# Mutating a minibinder against a VapC ribonuclease

The target was a VapC toxin family PIN domain ribonuclease from unclassified Elusimicrobiota.

Target sequence: MEIIFVDTSAMYAYFDKSDNEHAITISQIQEIQIPLVTTNYVIDETITLLARNLGTHLAYKIGTDLLNEYFAKIIRVSLDDEKNALEILHKYSDKKFSFTDCISFAIMEKMKIKSAFSFDEHFKQYGKFIIIP

Starting binder sequence: MLTKEEKEAIKAIKKIITEINKVIYKRMKEIFKDDDDDDYVSLSGNPEFPRLASAMHVLVDMYFALQDIEDEDEE

Every structure and binding outcome described here came from computation, not from experiment.

## Mutant 1: Y25G

Y25G removed the aromatic side chain of Tyr25 in the binder's first helix. The starting design could not be placed reliably on the target, so the tyrosine had no known partners. Once the binder carried Y25G, its predicted affinity rose, and the mutant became the current lead. Gly25 only grazed target Gln33, which suggested that the benefit came from removing a ring too bulky for this site.

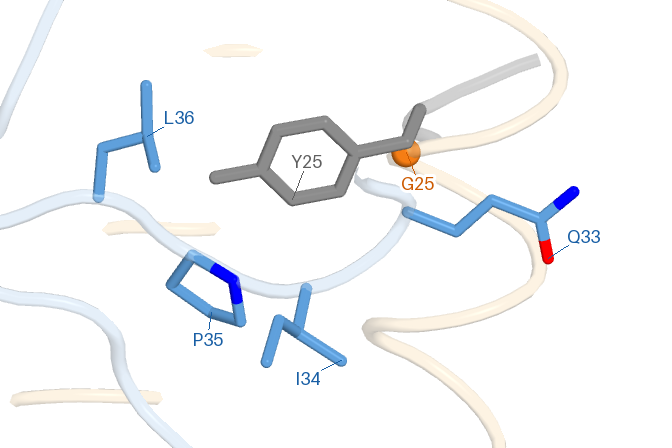
Y25G is shown with target Gln33, Ile34, Pro35 and Leu36, with the old residue in gray, the new in orange and the target's in blue. These views use one predicted model apiece and draw its polar contacts as dashes; the text counts only contacts that most of the models share.

## Mutant 2: K26E+A53E

This pair put a glutamate in each binder helix. Lys26 had brushed target Gln33, and Ala53 had rested against target Tyr70. Computed against the current lead, the outcome was strongly negative for binding, and the pair was dropped. The binder no longer had a dependable position on the target. An acid beside target Glu69 and Tyr70 may have been unfavorable, but the two mutations were not separated.

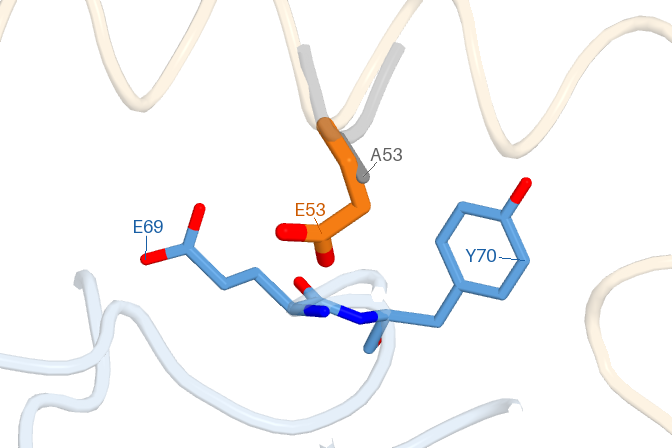
A53E is shown with target Glu69 and Tyr70.

## Mutant 3: M28K+Y40M

M28K changed a first-helix residue that had skimmed target Tyr70. Y40M replaced a loop tyrosine that had nestled among target Phe15, Leu58, Lys61, Ile62 and Asp65, hydrogen bonding to the last. With the current lead as the baseline, the pair lowered predicted affinity and was discarded.

Neither new residue kept a lasting contact, and binder Ser42 lost its hydrogen bond to target Asp65, although binder Ile17 and Leu43 reached target Met1 and Phe15, respectively. Loss of the well-connected tyrosine was a plausible cause, but M28K may have contributed.

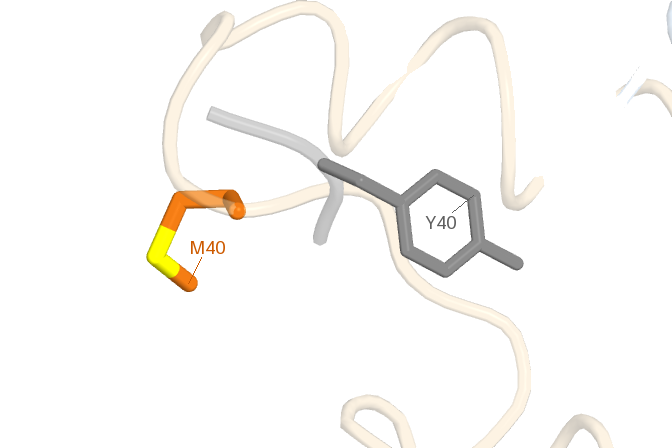
Y40M is shown with the old binder overlaid on the new pose and no target residue near enough to draw.

## Mutant 4: L43F

L43F enlarged binder Leu43, a loop residue that had lain against target Asp65, Tyr70 and Phe71 and bonded to Asp65 through its backbone. When the binder carried L43F, its modelled affinity held about steady, so the lead was unchanged. Phe43 kept those interactions and also reached target Tyr14 and Phe15. Either hydrophobic side chain apparently suited this aromatic patch, and the extra contacts brought no clear gain.

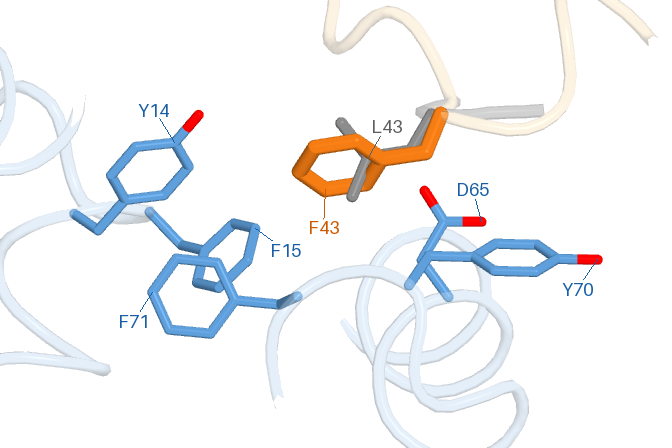
L43F is shown with target Tyr14, Phe15, Asp65, Tyr70 and Phe71.

## Mutant 5: K22H

K22H replaced a first-helix lysine in light contact with target Gln33. The computed comparison with the current lead was essentially flat for binding, and Lys22 stayed. His22 made the same glancing contact, while binder Leu43 slipped away from target Phe71. Position 22 was probably too peripheral to matter much.

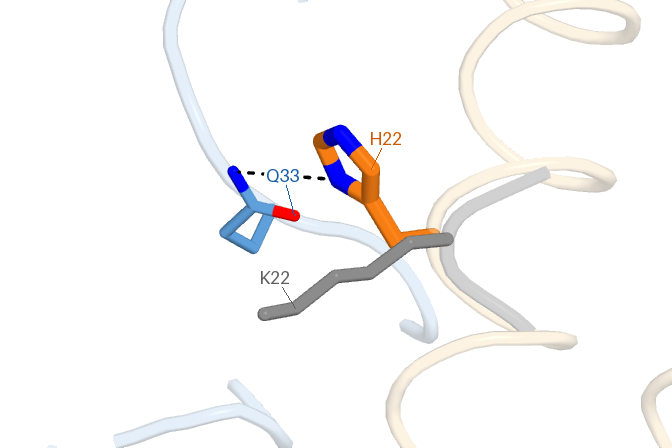
K22H is shown with target Gln33.

## Mutant 6: G25I+L43F

G25I added a branched side chain where binder Gly25 had grazed target Gln33, and L43F again replaced the leucine beside target Asp65, Tyr70 and Phe71. Relative to the current lead, the pair raised predicted affinity greatly, and both mutations were carried forward.

Ile25 fitted against target Gln33, Ile34 and Pro35, Phe43 again added target Tyr14 and Phe15, and binder Thr18 gained a hydrogen bond to the backbone of target Met1. Since L43F alone had been neutral, the gain appeared to need Ile25, by itself or together with Phe43. Isoleucine probably filled space that glycine left empty and tyrosine overcrowded.

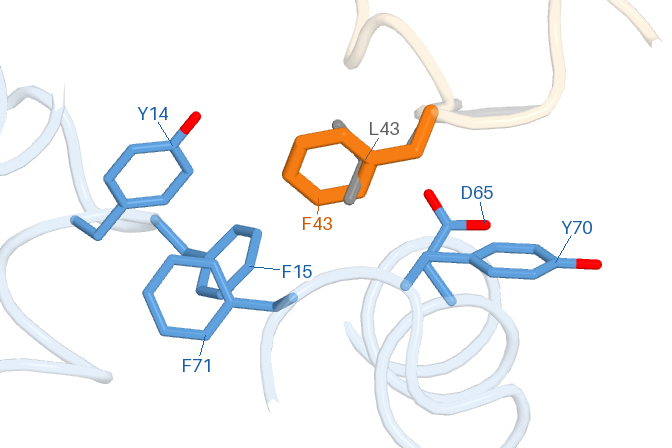
L43F is shown among target Tyr14, Phe15, Asp65, Tyr70 and Phe71.

## Mutant 7: S42N

S42N swapped a hydroxyl for a larger amide in the binder loop, where Ser42 had hydrogen bonded to target Asp65. With S42N in the binder, predicted affinity fell sharply, and serine was retained. Asn42 found no stable partner, and binder Tyr40 lost its own bond to Asp65 along with its contacts to target Phe15 and Ile62. New contacts from binder Asn21 to target Met1 and binder Val41 to target Tyr14 did not compensate. The small serine probably helped hold the loop in register.

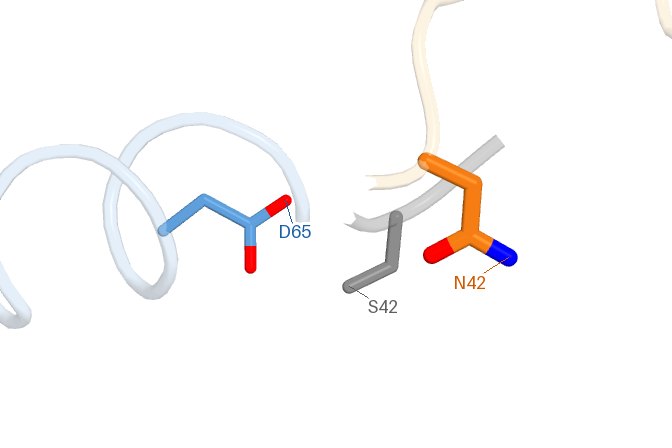
S42N is shown with target Asp65.

## Mutant 8: P50F

P50F placed an aromatic ring in the binder's second helix, where Pro50 had leaned on target Tyr70. Set against the current lead, the computed result was heavily negative for binding, and the mutation was rejected. Phe50 still met Tyr70, as binder Ala53 now did, and binder Ser44 gained hydrogen bonds to target Asp65. However, binder Phe43 lost target Tyr14 and Phe15, and binder Thr18 lost its bond to target Met1. Proline's compact, rigid ring may have set how the preceding loop met the target.

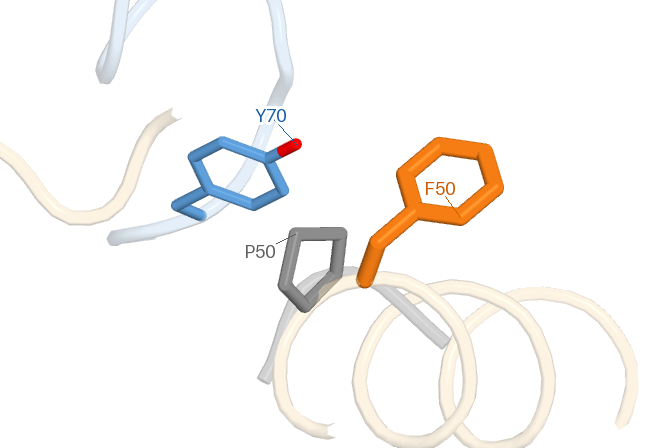
P50F is shown with target Tyr70.

## Mutant 9: P50R

P50R replaced the same proline beside target Tyr70 with a long, positively charged side chain. Compared with the current lead, it lowered expected affinity severely, so Pro50 remained. Arg50 kept the Tyr70 contact, the backbone of binder Ser44 bonded to target Asp65, and binder Val60 reached target Met1. Yet binder Phe43 again lost target Tyr14 and Phe15. The same loss from two unlike replacements pointed to a structural role for proline.

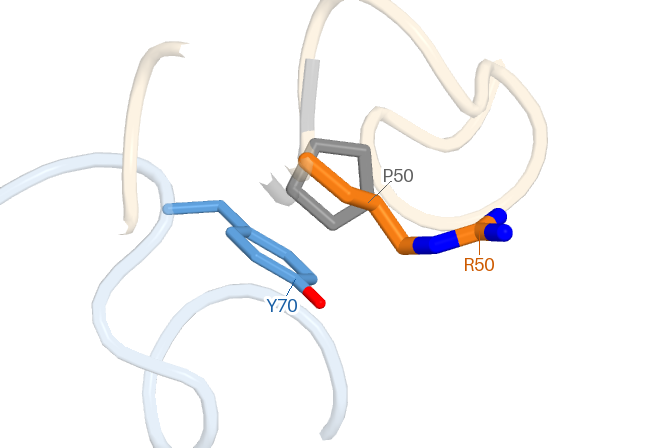
P50R is shown with target Tyr70.

## Mutant 10: K29L+F43K

K29L removed a first-helix lysine that had touched target Gln30 and hydrogen bonded to the backbone of target Ile29, Gln30 and Ile32. F43K put a charge where binder Phe43 had met the target's aromatic patch. When the binder carried both, its predicted affinity fell, and neither was kept.

Leu29 still touched Gln30 but had no amine to donate hydrogen bonds. Lys43 held on to target Asp65 and Tyr70 but lost Tyr14, Phe15 and Phe71. Either loss could have accounted for the decline.

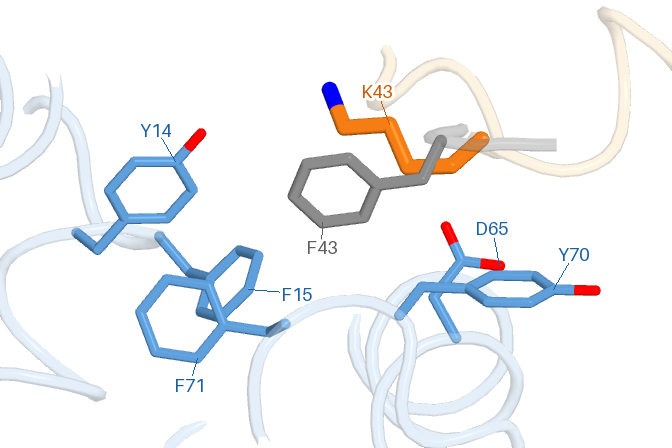
F43K is shown with target Tyr14, Phe15, Asp65, Tyr70 and Phe71.

## Mutant 11: Q67L

Q67L replaced a second-helix glutamine that had hydrogen bonded to the backbone of target Met111. Computed against the current lead, the outcome was negative for binding, and glutamine stayed. Leu67 only skimmed target Met111 and Lys112. The likely cost was the hydrogen bond, which a hydrocarbon side chain cannot supply.

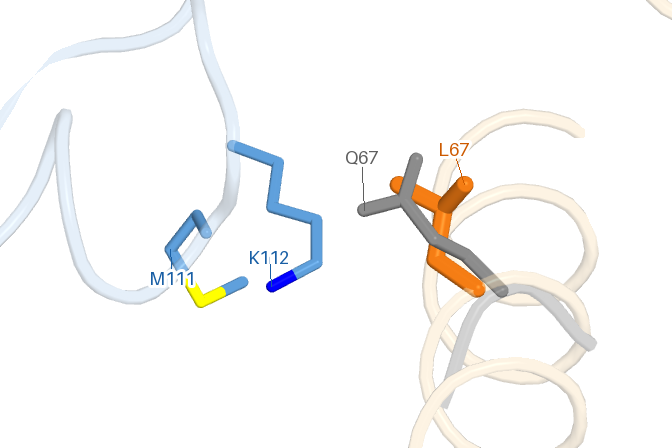
Q67L is shown with target Met111 and Lys112.

## Mutant 12: F49Y

F49Y added a hydroxyl to binder Phe49, a second-helix residue lying against target Tyr70. With the current lead as the baseline, F49Y raised predicted affinity, and this mutant took over as the lead. Tyr49 preserved the ring contact and hydrogen bonded to the backbone of Tyr70. The gain probably came from adding a polar interaction without sacrificing the existing fit.

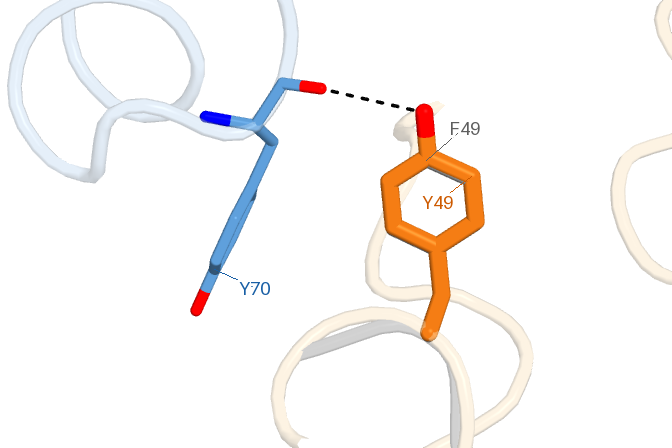
F49Y is shown with target Tyr70.

## Mutant 13: K26R+D71L

K26R altered a first-helix lysine that by now had no persistent target contact, and D71L replaced a second-helix aspartate salt-bridged to target Lys112. With both in the binder, modelled affinity stayed roughly level, and the pair was not adopted. Arg26 brushed target Gln33, and Leu71 lay against Lys112 without the charge pairing. Binder Val60 gained target Met1, while binder Phe64 lost target Ile113. The salt bridge seemed dispensable, although opposing effects could have cancelled.

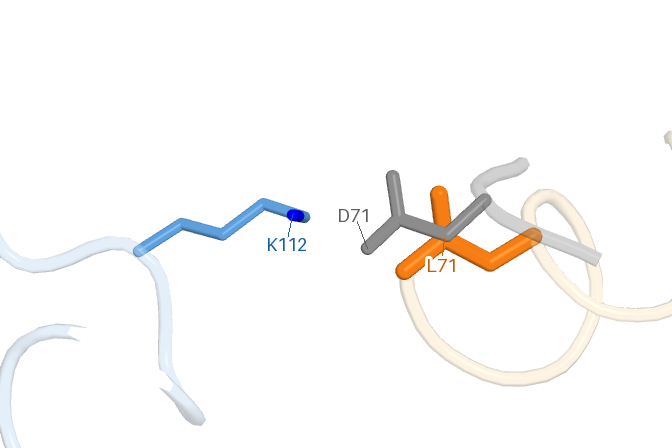
D71L is shown with target Lys112.

## Mutant 14: F43H

F43H put a smaller, polar ring where binder Phe43 had contacted target Tyr14, Phe15, Asp65, Tyr70 and Phe71. The computed outcome against the current lead was strongly negative for binding, and phenylalanine was retained. His43 kept Tyr70 and the backbone bond to Asp65, and added a side-chain bond to that aspartate, but it lost Tyr14, Phe15 and Phe71, as Lys43 had. An extra hydrogen bond apparently could not replace hydrophobic contact here.

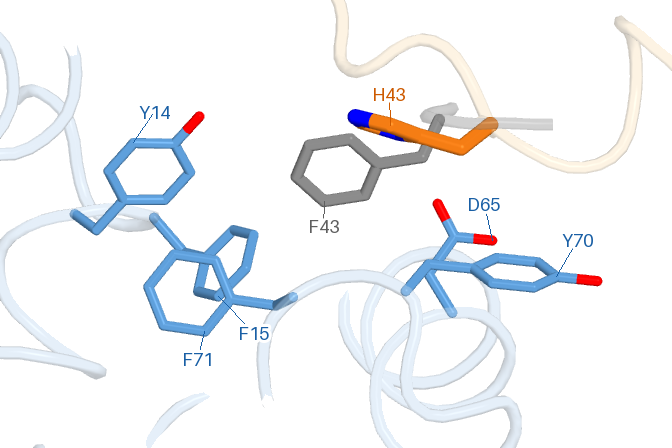
F43H is shown with target Tyr14, Phe15, Asp65, Tyr70 and Phe71.

## Mutant 15: D38G+Y40W

Both mutations lay in the binder loop. Asp38 had lacked a regular partner, whereas Tyr40 had engaged target Phe15, Leu58, Lys61, Ile62 and Asp65. Relative to the current lead, the pair kept predicted affinity near baseline and was not carried forward.

Trp40 retained Phe15, Lys61, Ile62 and a hydrogen bond to Asp65. Gly38 grazed target Lys17 and Leu58, and binder Asp39 formed a salt bridge with target Lys61. Tryptophan, another aromatic hydrogen-bond donor, seemed a workable substitute, at least alongside Gly38.

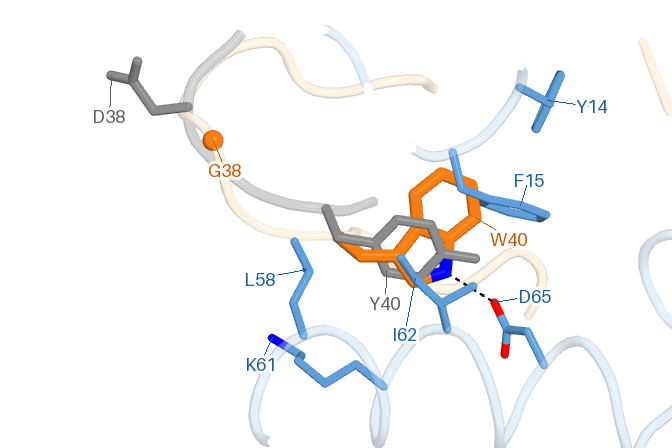
D38G+Y40W is shown with target Tyr14, Phe15, Leu58, Lys61, Ile62 and Asp65.

## Mutant 16: D39E

D39E lengthened an acidic loop residue in faint contact with target Lys17. When the binder carried D39E, its expected affinity hardly moved, and the lead stood. Glu39 touched Lys17 just as lightly, so keeping the same charge at this edge of the interface probably changed little.

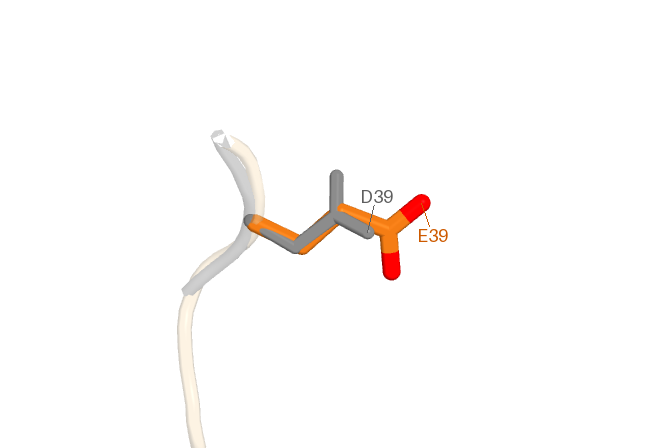
D39E is shown with no target residue near enough to draw.

## Mutant 17: S44D

S44D introduced a negative charge where binder Ser44, in the loop, had rested on target Tyr70. Computed against the current lead, the result was about flat for binding, and serine stayed. Asp44 kept the Tyr70 contact but sat close to the like-charged target Asp65. The contacts did not explain why no clear penalty followed.

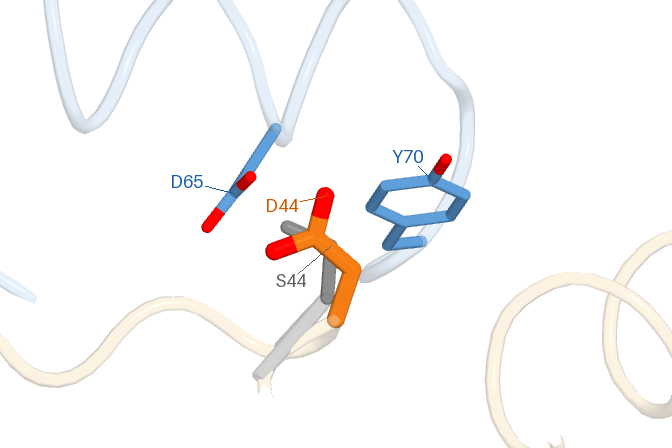
S44D is shown with target Asp65 and Tyr70.

## Mutant 18: M56R

M56R replaced a second-helix methionine that had pressed against target Pro35. With the current lead as the baseline, it lowered predicted affinity steeply and was rejected. Arg56 left Pro35 and hydrogen bonded to the backbone of target Tyr70, a residue that binder Ala53 now also touched. Losing a nonpolar contact and bringing a charge into the interface probably outweighed that bond.

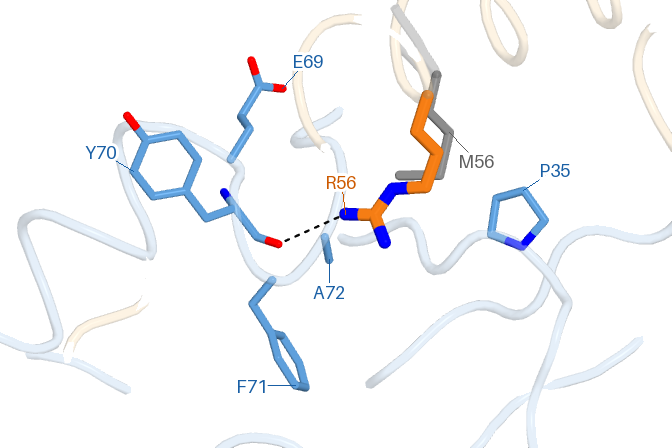
M56R is shown with target Pro35, Glu69, Tyr70, Phe71 and Ala72.

## The final design: Y25I+L43F+F49Y

The best design overall was mutant 12. Its predicted binding was far better than that of the starting design, and its interface was modelled with confidence.

Final binder sequence: MLTKEEKEAIKAIKKIITEINKVIIKRMKEIFKDDDDDDYVSFSGNPEYPRLASAMHVLVDMYFALQDIEDEDEE

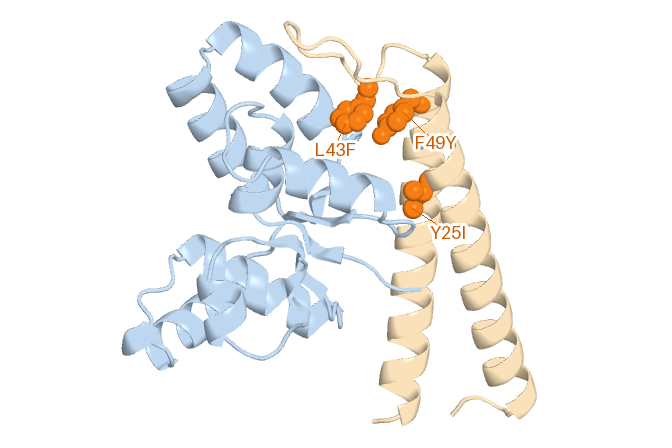
The whole final complex is shown with the target in pale blue, the binder in pale orange and the side chains that differ from the start as orange spheres.

## What the predictions favored against this target

In the binder loop, the predictions favored an aromatic hydrogen-bond donor at position 40 and a small serine at 42, both bonded to target Asp65. Position 43 called for a hydrophobic side chain against the target's aromatic patch, with phenylalanine reaching furthest.

On the binder helices, they favored isoleucine at 25 and methionine at 56 against target Pro35, and proline at 50 beside target Tyr70. Side chains that hydrogen bonded to the target's backbone also counted: Tyr49, Gln67 and possibly Lys29. Binder His57, Val60, Asp61, Tyr63 and Phe64 lined the interface too, but were never varied.

The changes to avoid, by these predictions, were tyrosine at binder position 25, asparagine at 42, a polar residue at 43, replacement of Pro50, arginine at 56 and leucine at 67. K26E+A53E and M28K+Y40M were unfavorable as pairs. A new hydrogen bond was favored when it preserved the existing nonpolar contacts, as with Tyr49, and disfavored when it came at their expense, as with His43 and Arg56.